Engineer: The target is the flavin prenyltransferase UbiX, and the binder is a nanobody. Both chains are numbered sequentially.
Target sequence: MYISRVFLGITGASGVIYGVKVLELLKKAGVEVHLSISKTAERVMRLETDYDVEEVKSLADYVWDEHDMTAPPASGSYPIDAVAIVPCSTKTLAAIANGITLNLITRAAEVGLKERRRVVLVIRESPLSLVHIRNMELATMAGAIVMPAAPGFYTRPKTLEELVTTFAGRVLDALGVKHSFTPRWRQAQ
Starting nanobody: QVQLQESGGGLVQAGGSLRLSCAASGSISNINATGWYRQAPGKQRELLASIYRSGRTIYADSVKDRFTISRDNAKNTVYLQINSLKPEDTAVYYCNSREYVRGGRNPDYWGQGTQVTVSS

Computed backbone of the complex, before any changes:
């Protein structure tokens, strides 16, 4: 089955621009997006970018408050096909890795894992502590795809937007969303 | 409710230009974004450009150097200028307006579409 409905969580870590670009690419690919942005991520967005948070939210098909545990993505019976958390804060990673439900975003990831759906966690943190590394191991063993925000340079990007787009295309690949927005290795000409 | 009416399509020779219009009426005060999409036969509808309430715009990479989205708030109309048209631009062009609603589905509204046909 192709991926038609994605939950996208944006949590409080540097690099919310990756989350916004993933949202844009998912919509361009015709995917129904259920978005939740944590309060901390909204603050980071205002600090790091010129984006208007309400404009970003209007791109999604559905927007759920991070504390709304009654929202459909909180239930395994609701047919979310894949989950992405971009960026995934180290707090959110720790909660997912250890089965702790902090909010709707961690719950959607838990549901994705227990239902054997693709769950992609984009980590932007450097350097890494042993606790961070262990939590990434635990999340991987639980079935998540842990994806450091470490974009490749094979496309020789000239702008920040090009670099971010290349990485976001890889996030779509990990989610199983077919697209042609970015060049592949050996196709970068 | 929000009603959208597209106009400005037609037959045009390759290399030509058209200006598409999307006139909005009804309960439009909560519209946060308006975008243009196209759908060629046998293909999925694709986003071309959006303009937000703030005036910020985004463009699909395939059209960003040829298409321009703009807005006239006095007429409640969003325009898409489509230049340097190619036969592969042949499609039905749709406008879509989207509200942001706290908690739940963001309502959206579609026009009926306007045909653009580019002859070689």
């Amino acid at each position: 089955m192709y991926i038609s409905r994605v939950f996208l969580g944006i949590t409080g870590a540097s690099g919310v621009i990756y989350g916004v670009k993933v949202l844009e690419l998912l919509k361009k690919a015709g995917v129904e997006v259920h978005l939740s942005i944590s309060k901390t991520a909204e603050r980071v967005m205002r600090l790091e970018t010129d984006y208007d948070v309400e404009e970003v939210k209007s791109l999604a098909d559905y927007v759920w408050d991070e504390h709304d545990m009654t929202a459909p993505p909180a239930s395994g019976s609701y047919p979310i096909d894949a989950v992405a958390i971009v960026p995934c804060s180290t707090k959110t990673l720790a909660a997912i890795a250890n089965g702790i439900t902090l909010n709707l975003i961690t719950r959607a990831a838990e549901v994705g894992l227990k239902e054997r759906r693709r769950v992609v966690l984009v980590i932007r943190e450097s350097p890494l502590s042993l606790v961070h590394i262990r939590n990434m191991e635990l999340a991987t063993m639980a079935g998540a795809i842990v994806m450091p925000a470490a974009p490749g340079f094979y496309t020789r990007p000239k702008t920040l937007e090009e670099l971010v787009t290349t990485f976001a295309g890889r996030v779509l690949d990990a989610l199983g969303v077919k697209h042609s927005f970015t060049p592949r290795w050996r196709q970068a000409q | 409710q929000v009603q959208l009416q597209e106009s400005g399509g037609g037959l045009v020779q390759a290399g030509g230009s058209l200006r598409l219009s999307c006139a909005a009426s009804g309960s439009i005060s909560n519209i946060n974004a308006t975008g243009w999409y196209r759908q060629a036969p046998g293909k999925q509808r694709e986003l071309l450009a959006s303009i937000y309430r703030s005036g910020r715009t985004i463009y699909a990479d395939s059209v960003k150097d040829r298409f321009t989205i703009s807005r006239d708030n006095a007429k409640n109309t969003v325009y898409l200028q489509i230049n340097s048209l190619k036969p592969e631009d042949t499609a039905v062009y749709y406008c879509n307006s989207r509200e942001y609603v706290r908690g739940g589905r963001n309502p959206d509204y579609w026009g009926q579409g306007t045909q653009v046909t580019v002859s070689s």

Analyst: Every structure and every ranking here is computed; no affinity has been measured.

Engineer: The first mutant pairs Tyr100 to Glu with Gly104 to Ser, both in CDR3. Tyr100 lies against the target's Glu54, Lys57, Ser58 and Val63, and Gly104 shares a backbone-to-backbone hydrogen bond with Val63. Is the pair predicted to be neutral as far as binding goes?

Analyst: No, it's predicted to be detrimental, by a large margin, so the start remains the running best. The model gives no pose reliable enough to read new contacts from. One plausible reason is that a charged glutamate replaces a broad aromatic surface, but the two mutations aren't separated.

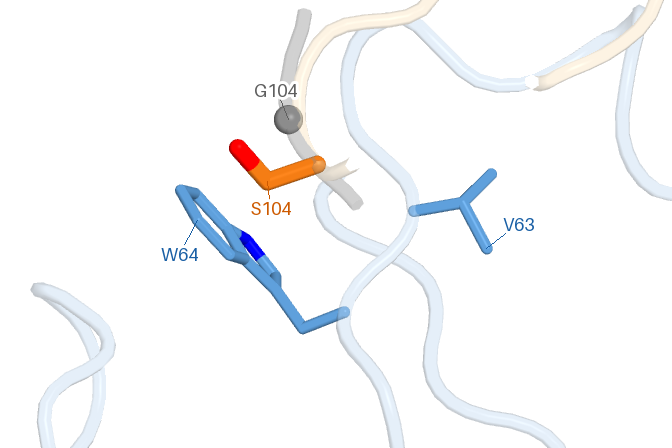
Close-up of Gly104 to Ser in the binder (old side chain gray, new one orange), with target residues Val63 and Trp64 in blue. In every panel, a dashed line is a polar contact in that particular model; some don't hold up in repeat predictions, and the text doesn't count them.

Engineer: Next is Tyr52 to Asn in CDR2. Tyr52 rests against the target's Glu55 and Leu59. Is this something I'd regret ordering, going by predicted binding?

Analyst: No, predicted binding improves greatly, and Asn52 is carried forward in the new running best. Asn52 hydrogen-bonds to Glu55 and stays in contact with it. Nearby, the binder's Leu47 now meets Lys27, Ile58 meets Lys28, and the backbone of Tyr59 hydrogen-bonds to Lys28, while Tyr100 loses Ser58. The smaller side chain probably lets its neighbors settle closer.

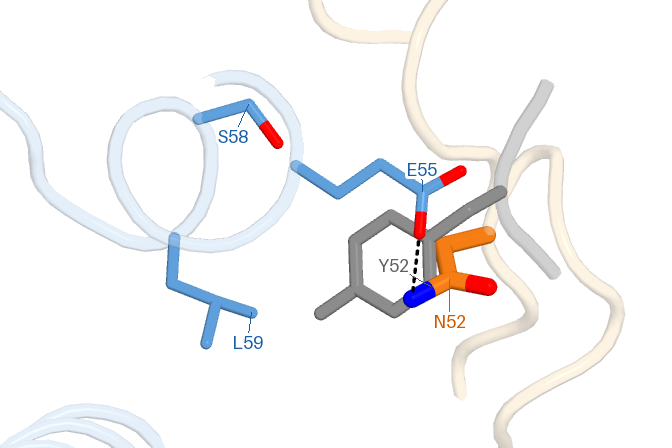
Close-up of Tyr52 to Asn in the binder, with target residues Glu55, Ser58 and Leu59.

Engineer: Now Ser54 to Phe in CDR2 together with Asn106 to His in CDR3. Ser54 hydrogen-bonds to the target's Glu55 through both backbone and side chain. Asn106 uses its side chain to hydrogen-bond to the backbone of Lys57 and Ala60, and its own backbone pairs with that of Asp61. True or false: this mutant would boost the predicted affinity?

Analyst: False; predicted affinity goes down sharply, and the running best stands. The pose is too uncertain to show what replaces those contacts. Swapping two small polar side chains for bulkier rings may crowd the interface, though the harm can't be assigned to either one.

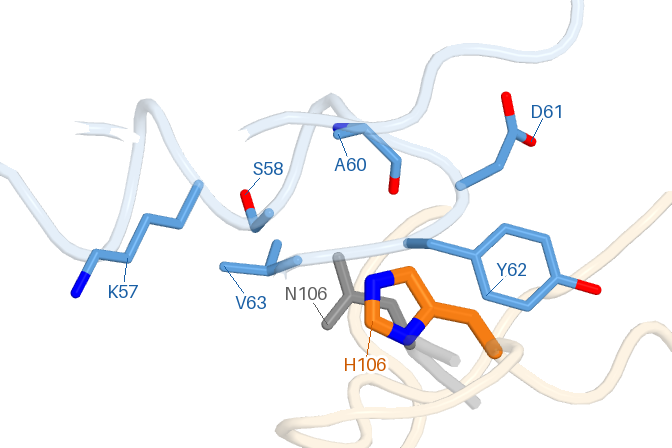
Close-up of Asn106 to His in the binder, with target residues Lys57, Ser58, Ala60, Asp61, Tyr62 and Val63.

Engineer: The same two positions again, this time Ser54 to Asn with Asn106 to Tyr. The old contacts are as before: Ser54 to Glu55, and Asn106 to Lys57, Ala60 and Asp61. Is this variant predicted to be a stronger binder?

Analyst: No, it's predicted to be a much weaker one, so neither mutation is kept. Again there is no dependable pose. Tyrosine is far larger than the asparagine it replaces at 106, which may be the trouble, but this mutant alone can't show it.

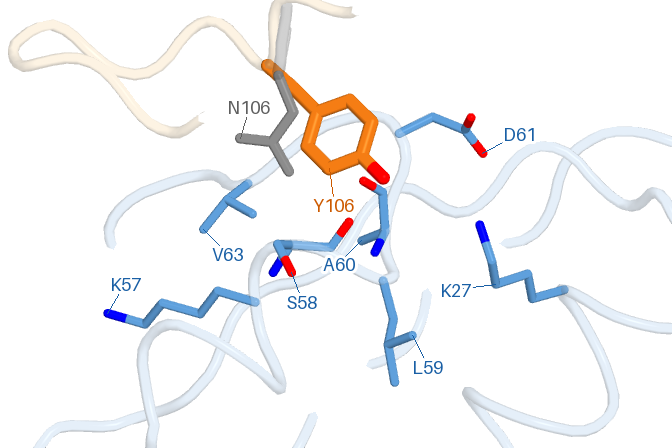
Close-up of Asn106 to Tyr, the variant laid onto the earlier design's pose, with target residues Lys27, Lys57, Ser58, Leu59, Ala60, Asp61 and Val63.

Engineer: Arg102 to Val, in CDR3. Arg102 holds its positive charge near that of the target's Lys39. Is the variant predicted to bind the target more strongly?

Analyst: No, it appears to bind more weakly, a plain loss rather than a drastic one, and Arg102 stays. Val102 sits against Asp65. Around it, Tyr100 regains Ser58, Gly103 takes over the backbone pairing with Val63 from Gly104, Arg105 forms a salt bridge with Glu32, and Leu47 leaves Lys27. A greasy side chain beside an acidic one is a poor match, but the contacts don't really explain the drop.

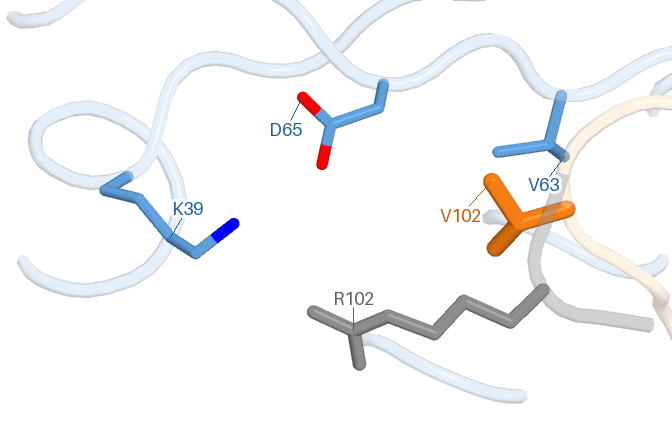
Close-up of Arg102 to Val in the binder, with target residues Lys39, Val63 and Asp65.

Engineer: Arg56 to Lys in CDR2 plus Glu99 to Ser in CDR3. Arg56 lies against the target's Tyr51; Glu99 only grazes Ser58. How would you classify the predicted effect on interface affinity: enhancing, neutral or detrimental?

Analyst: Detrimental, and strongly so, by prediction; the running best is unchanged. Lys56 has only a marginal contact with Tyr51, and Ser99 still just grazes Ser58. Tyr100 gains Ser58, and Arg98 is no longer close to Lys27. Arginine's flat end generally suits an aromatic ring better than lysine's, which may matter here, but the mutations came together.

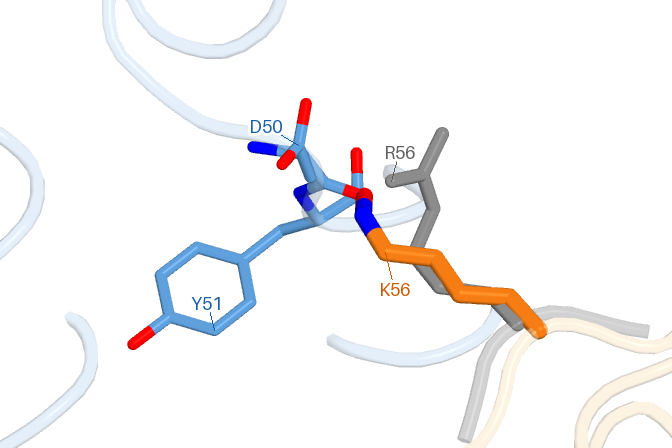
Close-up of Arg56 to Lys, the old binder laid onto the new pose, with target residues Asp50 and Tyr51.

Engineer: Ile58 to Gln in CDR2 with Arg98 to Phe in CDR3. Ile58 covers the target's Lys28. Arg98 touches Ser58, forms a salt bridge with Asp61, hydrogen-bonds through its side chain to the backbone of Ala60, and sits near the like-charged Lys27. Is this a neutral change for predicted binding?

Analyst: No, it's predicted to be detrimental, again by a wide margin, and both original residues stay. No trustworthy pose emerges. Phenylalanine has no charge with which to answer Asp61, a likely contributor, though the glutamine could also be at fault.

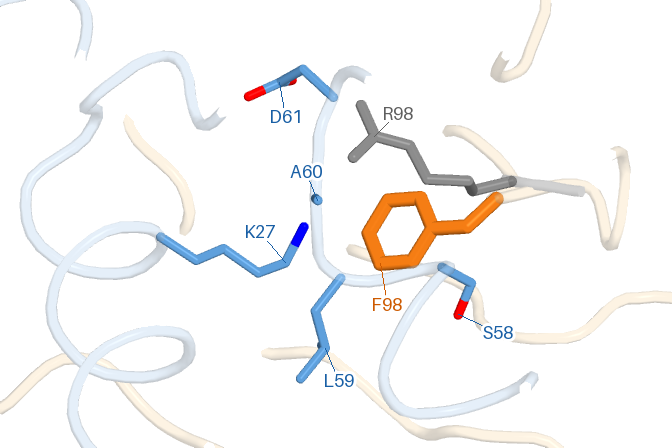
Close-up of Arg98 to Phe, the variant laid onto the earlier design's pose, with target residues Lys27, Ser58, Leu59, Ala60 and Asp61.

Engineer: Ala33 to Leu in CDR1 and Gly103 to Asn in CDR3. Ala33 has slight contact with the target's Ser58, and Gly103 has slight contact with Val63. Would I regret ordering this one, on predicted binding?

Analyst: No, predicted binding improves, and both mutations enter the running best. Leu33 rests against Ser58 and Leu59. Asn103 reaches Trp64, and its side chain hydrogen-bonds to Asp68 and to the backbone of Asp65. Tyr100 gives up Val63. Both positions probably gain from having more side chain to offer, but their shares of the improvement are unknown.

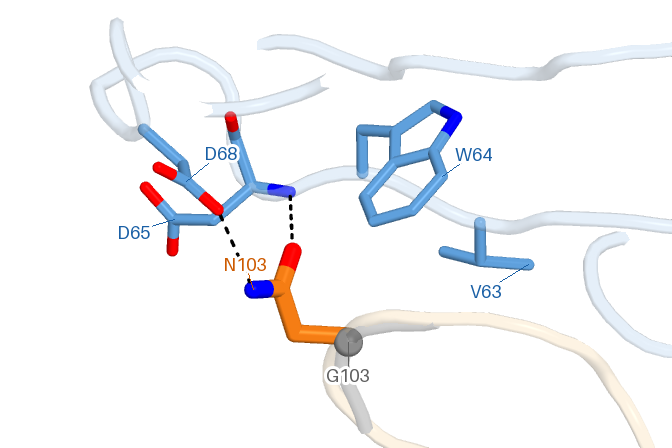
Close-up of Gly103 to Asn in the binder, with target residues Val63, Trp64, Asp65 and Asp68.

Engineer: Staying at that CDR3 position: Asn103 to Asp, replacing the contacts with Trp64, Asp65 and Asp68 just described. True or false: it would boost the predicted affinity?

Analyst: False; predicted affinity stays about level, so Asn103 is retained. Asp103 keeps Trp64 and the hydrogen bond to the backbone of Asp65, but its negative charge now sits beside that of Asp68. The contacts it keeps may offset that repulsion.

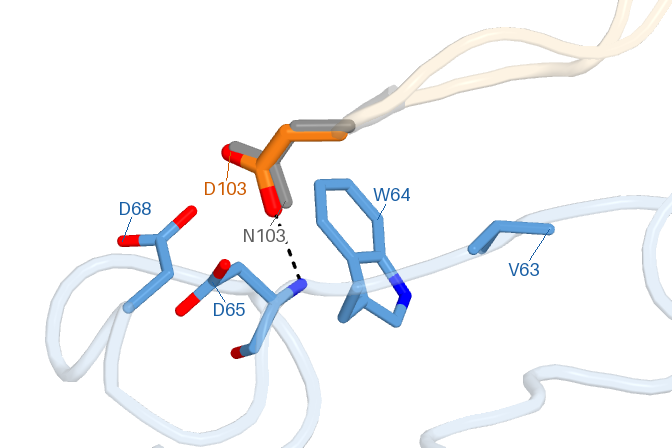
Close-up of Asn103 to Asp in the binder, with target residues Val63, Trp64, Asp65 and Asp68.

Engineer: Arg98 to Lys, alone. In the running best, Arg98 has its salt bridge with the target's Asp61, side-chain hydrogen bonds to the backbone of Leu59 and Ala60, and Lys27 close by. Is the lysine variant predicted to be a stronger binder?

Analyst: No, a far weaker one by prediction, and Arg98 stays. Lys98 keeps the salt bridge and the nearby like charge but loses both backbone hydrogen bonds, and Leu47 loses Lys27. Lysine has fewer hydrogen-bonding groups than arginine, so charge alone is probably not enough here.

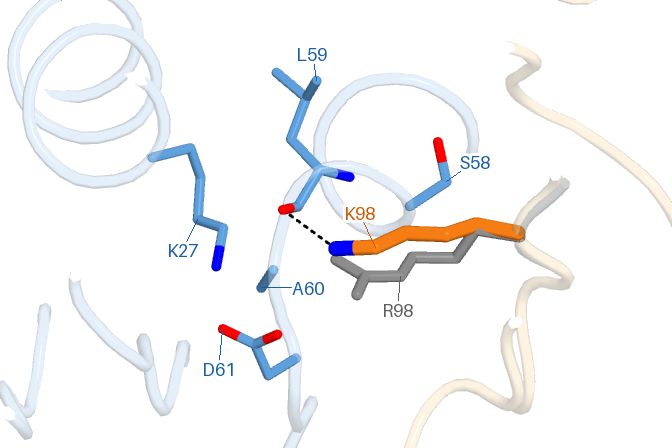
Close-up of Arg98 to Lys in the binder, with target residues Lys27, Ser58, Leu59, Ala60 and Asp61.

Engineer: Arg56 to Gly in CDR2 and Arg105 to Pro in CDR3. Arg56 lies against the target's Tyr51, and Arg105 against Tyr62. Is this mutant predicted to bind more strongly?

Analyst: No, it appears to bind more weakly, a plain loss, and the running best holds. Gly56 has no lasting contact with the target, while Pro105 still meets Tyr62. Glycine has no side chain to cover Tyr51, a likely part of the cost, though the proline isn't cleared.

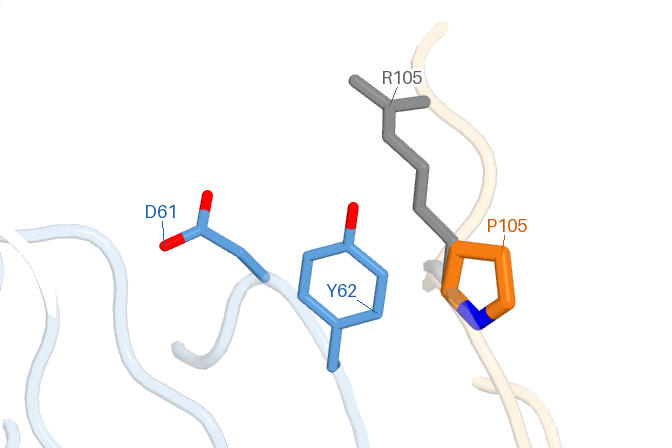
Close-up of Arg105 to Pro in the binder, with target residues Asp61 and Tyr62.

Engineer: Two lysines: Asn52 to Lys in CDR2 and Tyr100 to Lys in CDR3. Asn52 touches and hydrogen-bonds to the target's Glu55; Tyr100 lies against Glu54 and Lys57. Enhancing, neutral or detrimental to predicted affinity?

Analyst: Detrimental, with a large predicted drop, so neither lysine is kept. Lys52 rests against Glu55 and Leu59, but Lys100 finds no stable contact, and Leu47 loses Lys27. Repulsion between Lys100 and the target's Lys57 is a reasonable suspect, but the pair isn't separated.

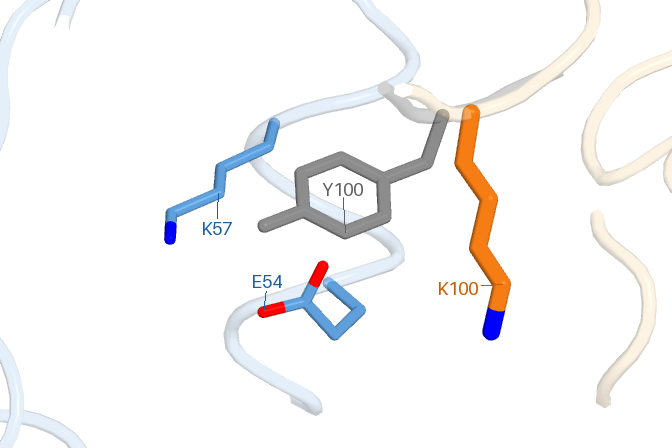
Close-up of Tyr100 to Lys in the binder, with target residues Glu54 and Lys57.

Engineer: Ser54 to Asn in CDR2, now by itself. Ser54 has its backbone and side-chain hydrogen bonds to the target's Glu55. Is it predicted to be neutral for binding?

Analyst: Yes, about neutral by prediction, and Ser54 stays. Asn54 keeps a hydrogen bond to Glu55, Arg56 adds a salt bridge to the same residue, and Asn52 moves out of close contact with it. These shifts probably balance. In the earlier pairing with Asn106 to Tyr, then, the tyrosine looks the likelier culprit.

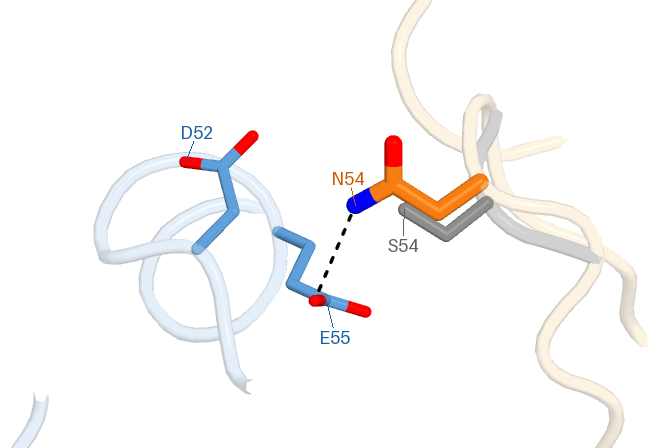
Close-up of Ser54 to Asn in the binder, with target residues Asp52 and Glu55.

Engineer: Ser54 to Ala removes the side-chain hydroxyl from that same contact with Glu55. Would I regret ordering it, on predicted binding?

Analyst: Not really; predicted binding is about unchanged, and the running best keeps its serine. Ala54 only skims Glu55, while Arg56 again gains a salt bridge there and Asn52 again backs away. The new salt bridge may make up for the lost hydrogen bonds.

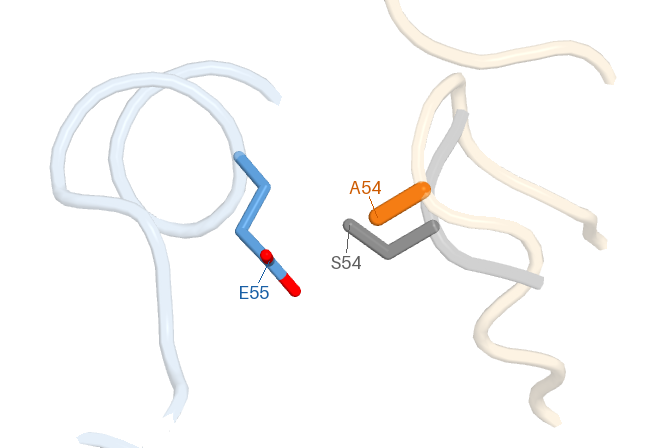
Close-up of Ser54 to Ala in the binder, with target residue Glu55.

Engineer: Asn106 to Pro, a single mutation in CDR3. Asn106 still hydrogen-bonds to the backbone of the target's Lys57 and Ala60 through its side chain, and to that of Asp61 through its backbone. True or false: proline would boost the predicted affinity?

Analyst: False; predicted affinity falls steeply, and Asn106 remains. Pro106 makes only faint contact with Asp61 and Tyr62, and Leu47 loses Lys27. Proline has no polar side chain to replace asparagine's hydrogen bonds, which likely accounts for much of the loss.

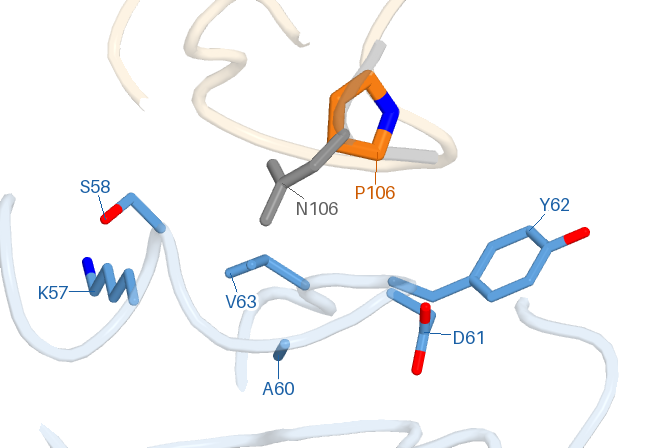
Close-up of Asn106 to Pro in the binder, with target residues Lys57, Ser58, Ala60, Asp61, Tyr62 and Val63.

Engineer: Leu33 to His in CDR1 with Asn52 to Gly in CDR2. Leu33 rests against the target's Ser58 and Leu59; Asn52 touches and hydrogen-bonds to Glu55. Is this variant predicted to be a stronger binder?

Analyst: No, it's predicted to bind about as well, so the running best keeps Leu33 and Asn52. His33 sits against Glu55 and Leu59, and Gly52 scarcely meets Glu55. Ile58 gains Leu59, and Tyr100 gains a hydrogen bond to Lys57. Those gains may offset the loss at 52, but a pair can hide opposing effects.

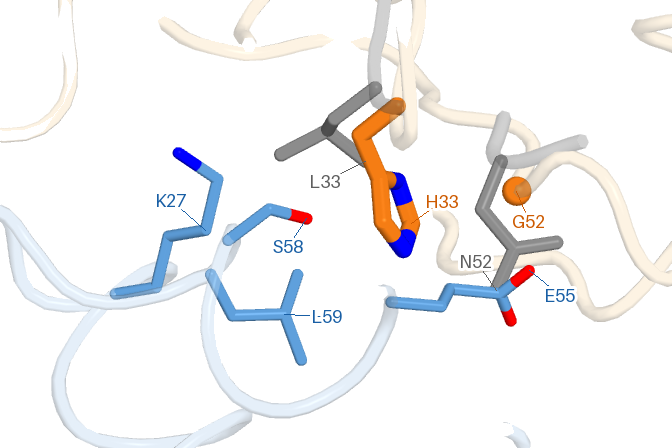
Close-up of Leu33 to His and Asn52 to Gly in the binder, with target residues Lys27, Glu55, Ser58 and Leu59.

Engineer: Glu99 to Ile and Tyr100 to Val, neighbors in CDR3. Glu99 has no steady contact with the target; Tyr100 lies against Glu54 and Lys57. Is the pair predicted to bind more strongly?

Analyst: Yes, it appears to bind more strongly, and both mutations join the running best. Ile99 still has no steady contact. Val100 rests against Lys57 and Ser58, and the side chain of Arg98 adds a hydrogen bond to the backbone of Ser58. A compact, uncharged residue at 100 may suit this surface, but the contribution of Ile99 is unresolved.

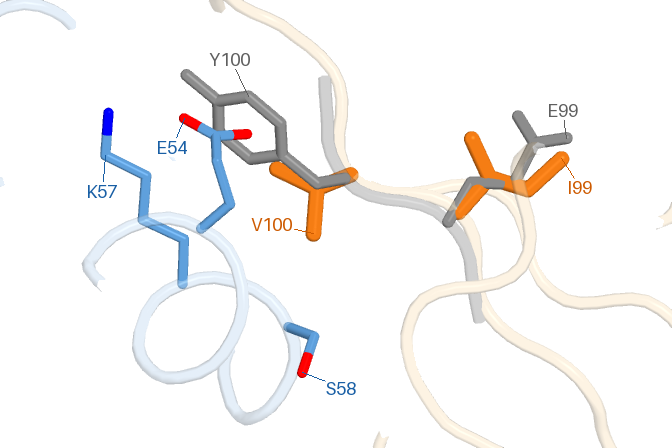
Close-up of Tyr100 to Val and Glu99 to Ile in the binder, with target residues Glu54, Lys57 and Ser58.

Engineer: Arg102 to Trp and Asn106 to Tyr, both in CDR3. Arg102 just brushes the target's Val63, and Asn106 has its hydrogen bonds to Lys57, Ala60 and Asp61. How do you classify the predicted effect on affinity?

Analyst: Detrimental, by a large predicted margin, and both mutations are dropped. No pose is firm enough to interpret. Two large aromatic side chains probably crowd a close-fitting loop, with the individual blame unassigned.

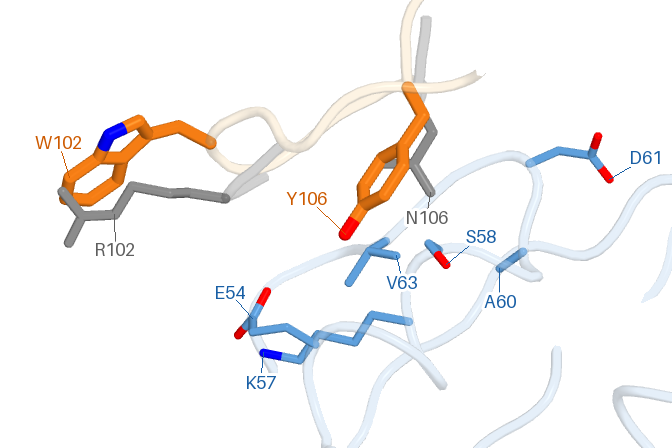
Close-up of Asn106 to Tyr and Arg102 to Trp in the binder, with target residues Glu54, Lys57, Ser58, Ala60, Asp61 and Val63.

Engineer: Which design stands as the overall best?

Analyst: The one carrying Ala33 to Leu, Tyr52 to Asn, Glu99 to Ile, Tyr100 to Val and Gly103 to Asn. It is predicted to be far better than the start, with a confidently modelled interface.
Final nanobody: QVQLQESGGGLVQAGGSLRLSCAASGSISNINLTGWYRQAPGKQRELLASINRSGRTIYADSVKDRFTISRDNAKNTVYLQINSLKPEDTAVYYCNSRIVVRNGRNPDYWGQGTQVTVSS

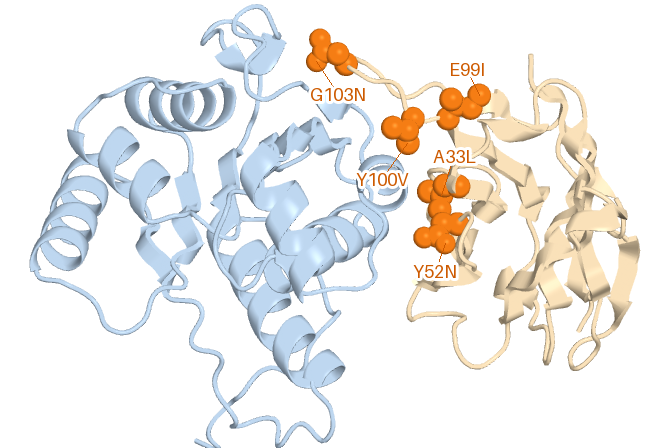
The whole final complex, target pale blue and binder pale orange, with the side chains that differ from the start as orange spheres.

Engineer: So what does this target want from a binder?

Analyst: The predictions favor a CDR3 anchored by Arg98 and Asn106. Arg98 answers Asp61 and hydrogen-bonds to the target's backbone; even lysine costs a great deal. Asn106 hydrogen-bonds to the backbone of Lys57 and Ala60; proline alone is very costly, and histidine and tyrosine appear only in failing pairs.

Around those anchors, position 52 favors a small side chain near Glu55: asparagine is much better than tyrosine, and glycine holds level when paired with His33. Position 54 tolerates serine, asparagine or alanine. Position 103 accepts asparagine or aspartate near Trp64 and Asp65. Leucine at 33 looks useful beside Ser58 and Leu59, though it arrived together with Asn103. Position 100 seems to prefer an uncharged side chain; valine did well alongside Ile99, while glutamate and lysine occur only in poor pairs.

I'd keep Arg56 against Tyr51, since both mutants that change it do worse, though each carries a second mutation. I'd also keep Arg102, where valine alone is worse for reasons the contacts leave unclear. What to avoid, by these predictions, is giving up the hydrogen bonds of Arg98 or Asn106, putting charge at 100, or forcing large rings into 106.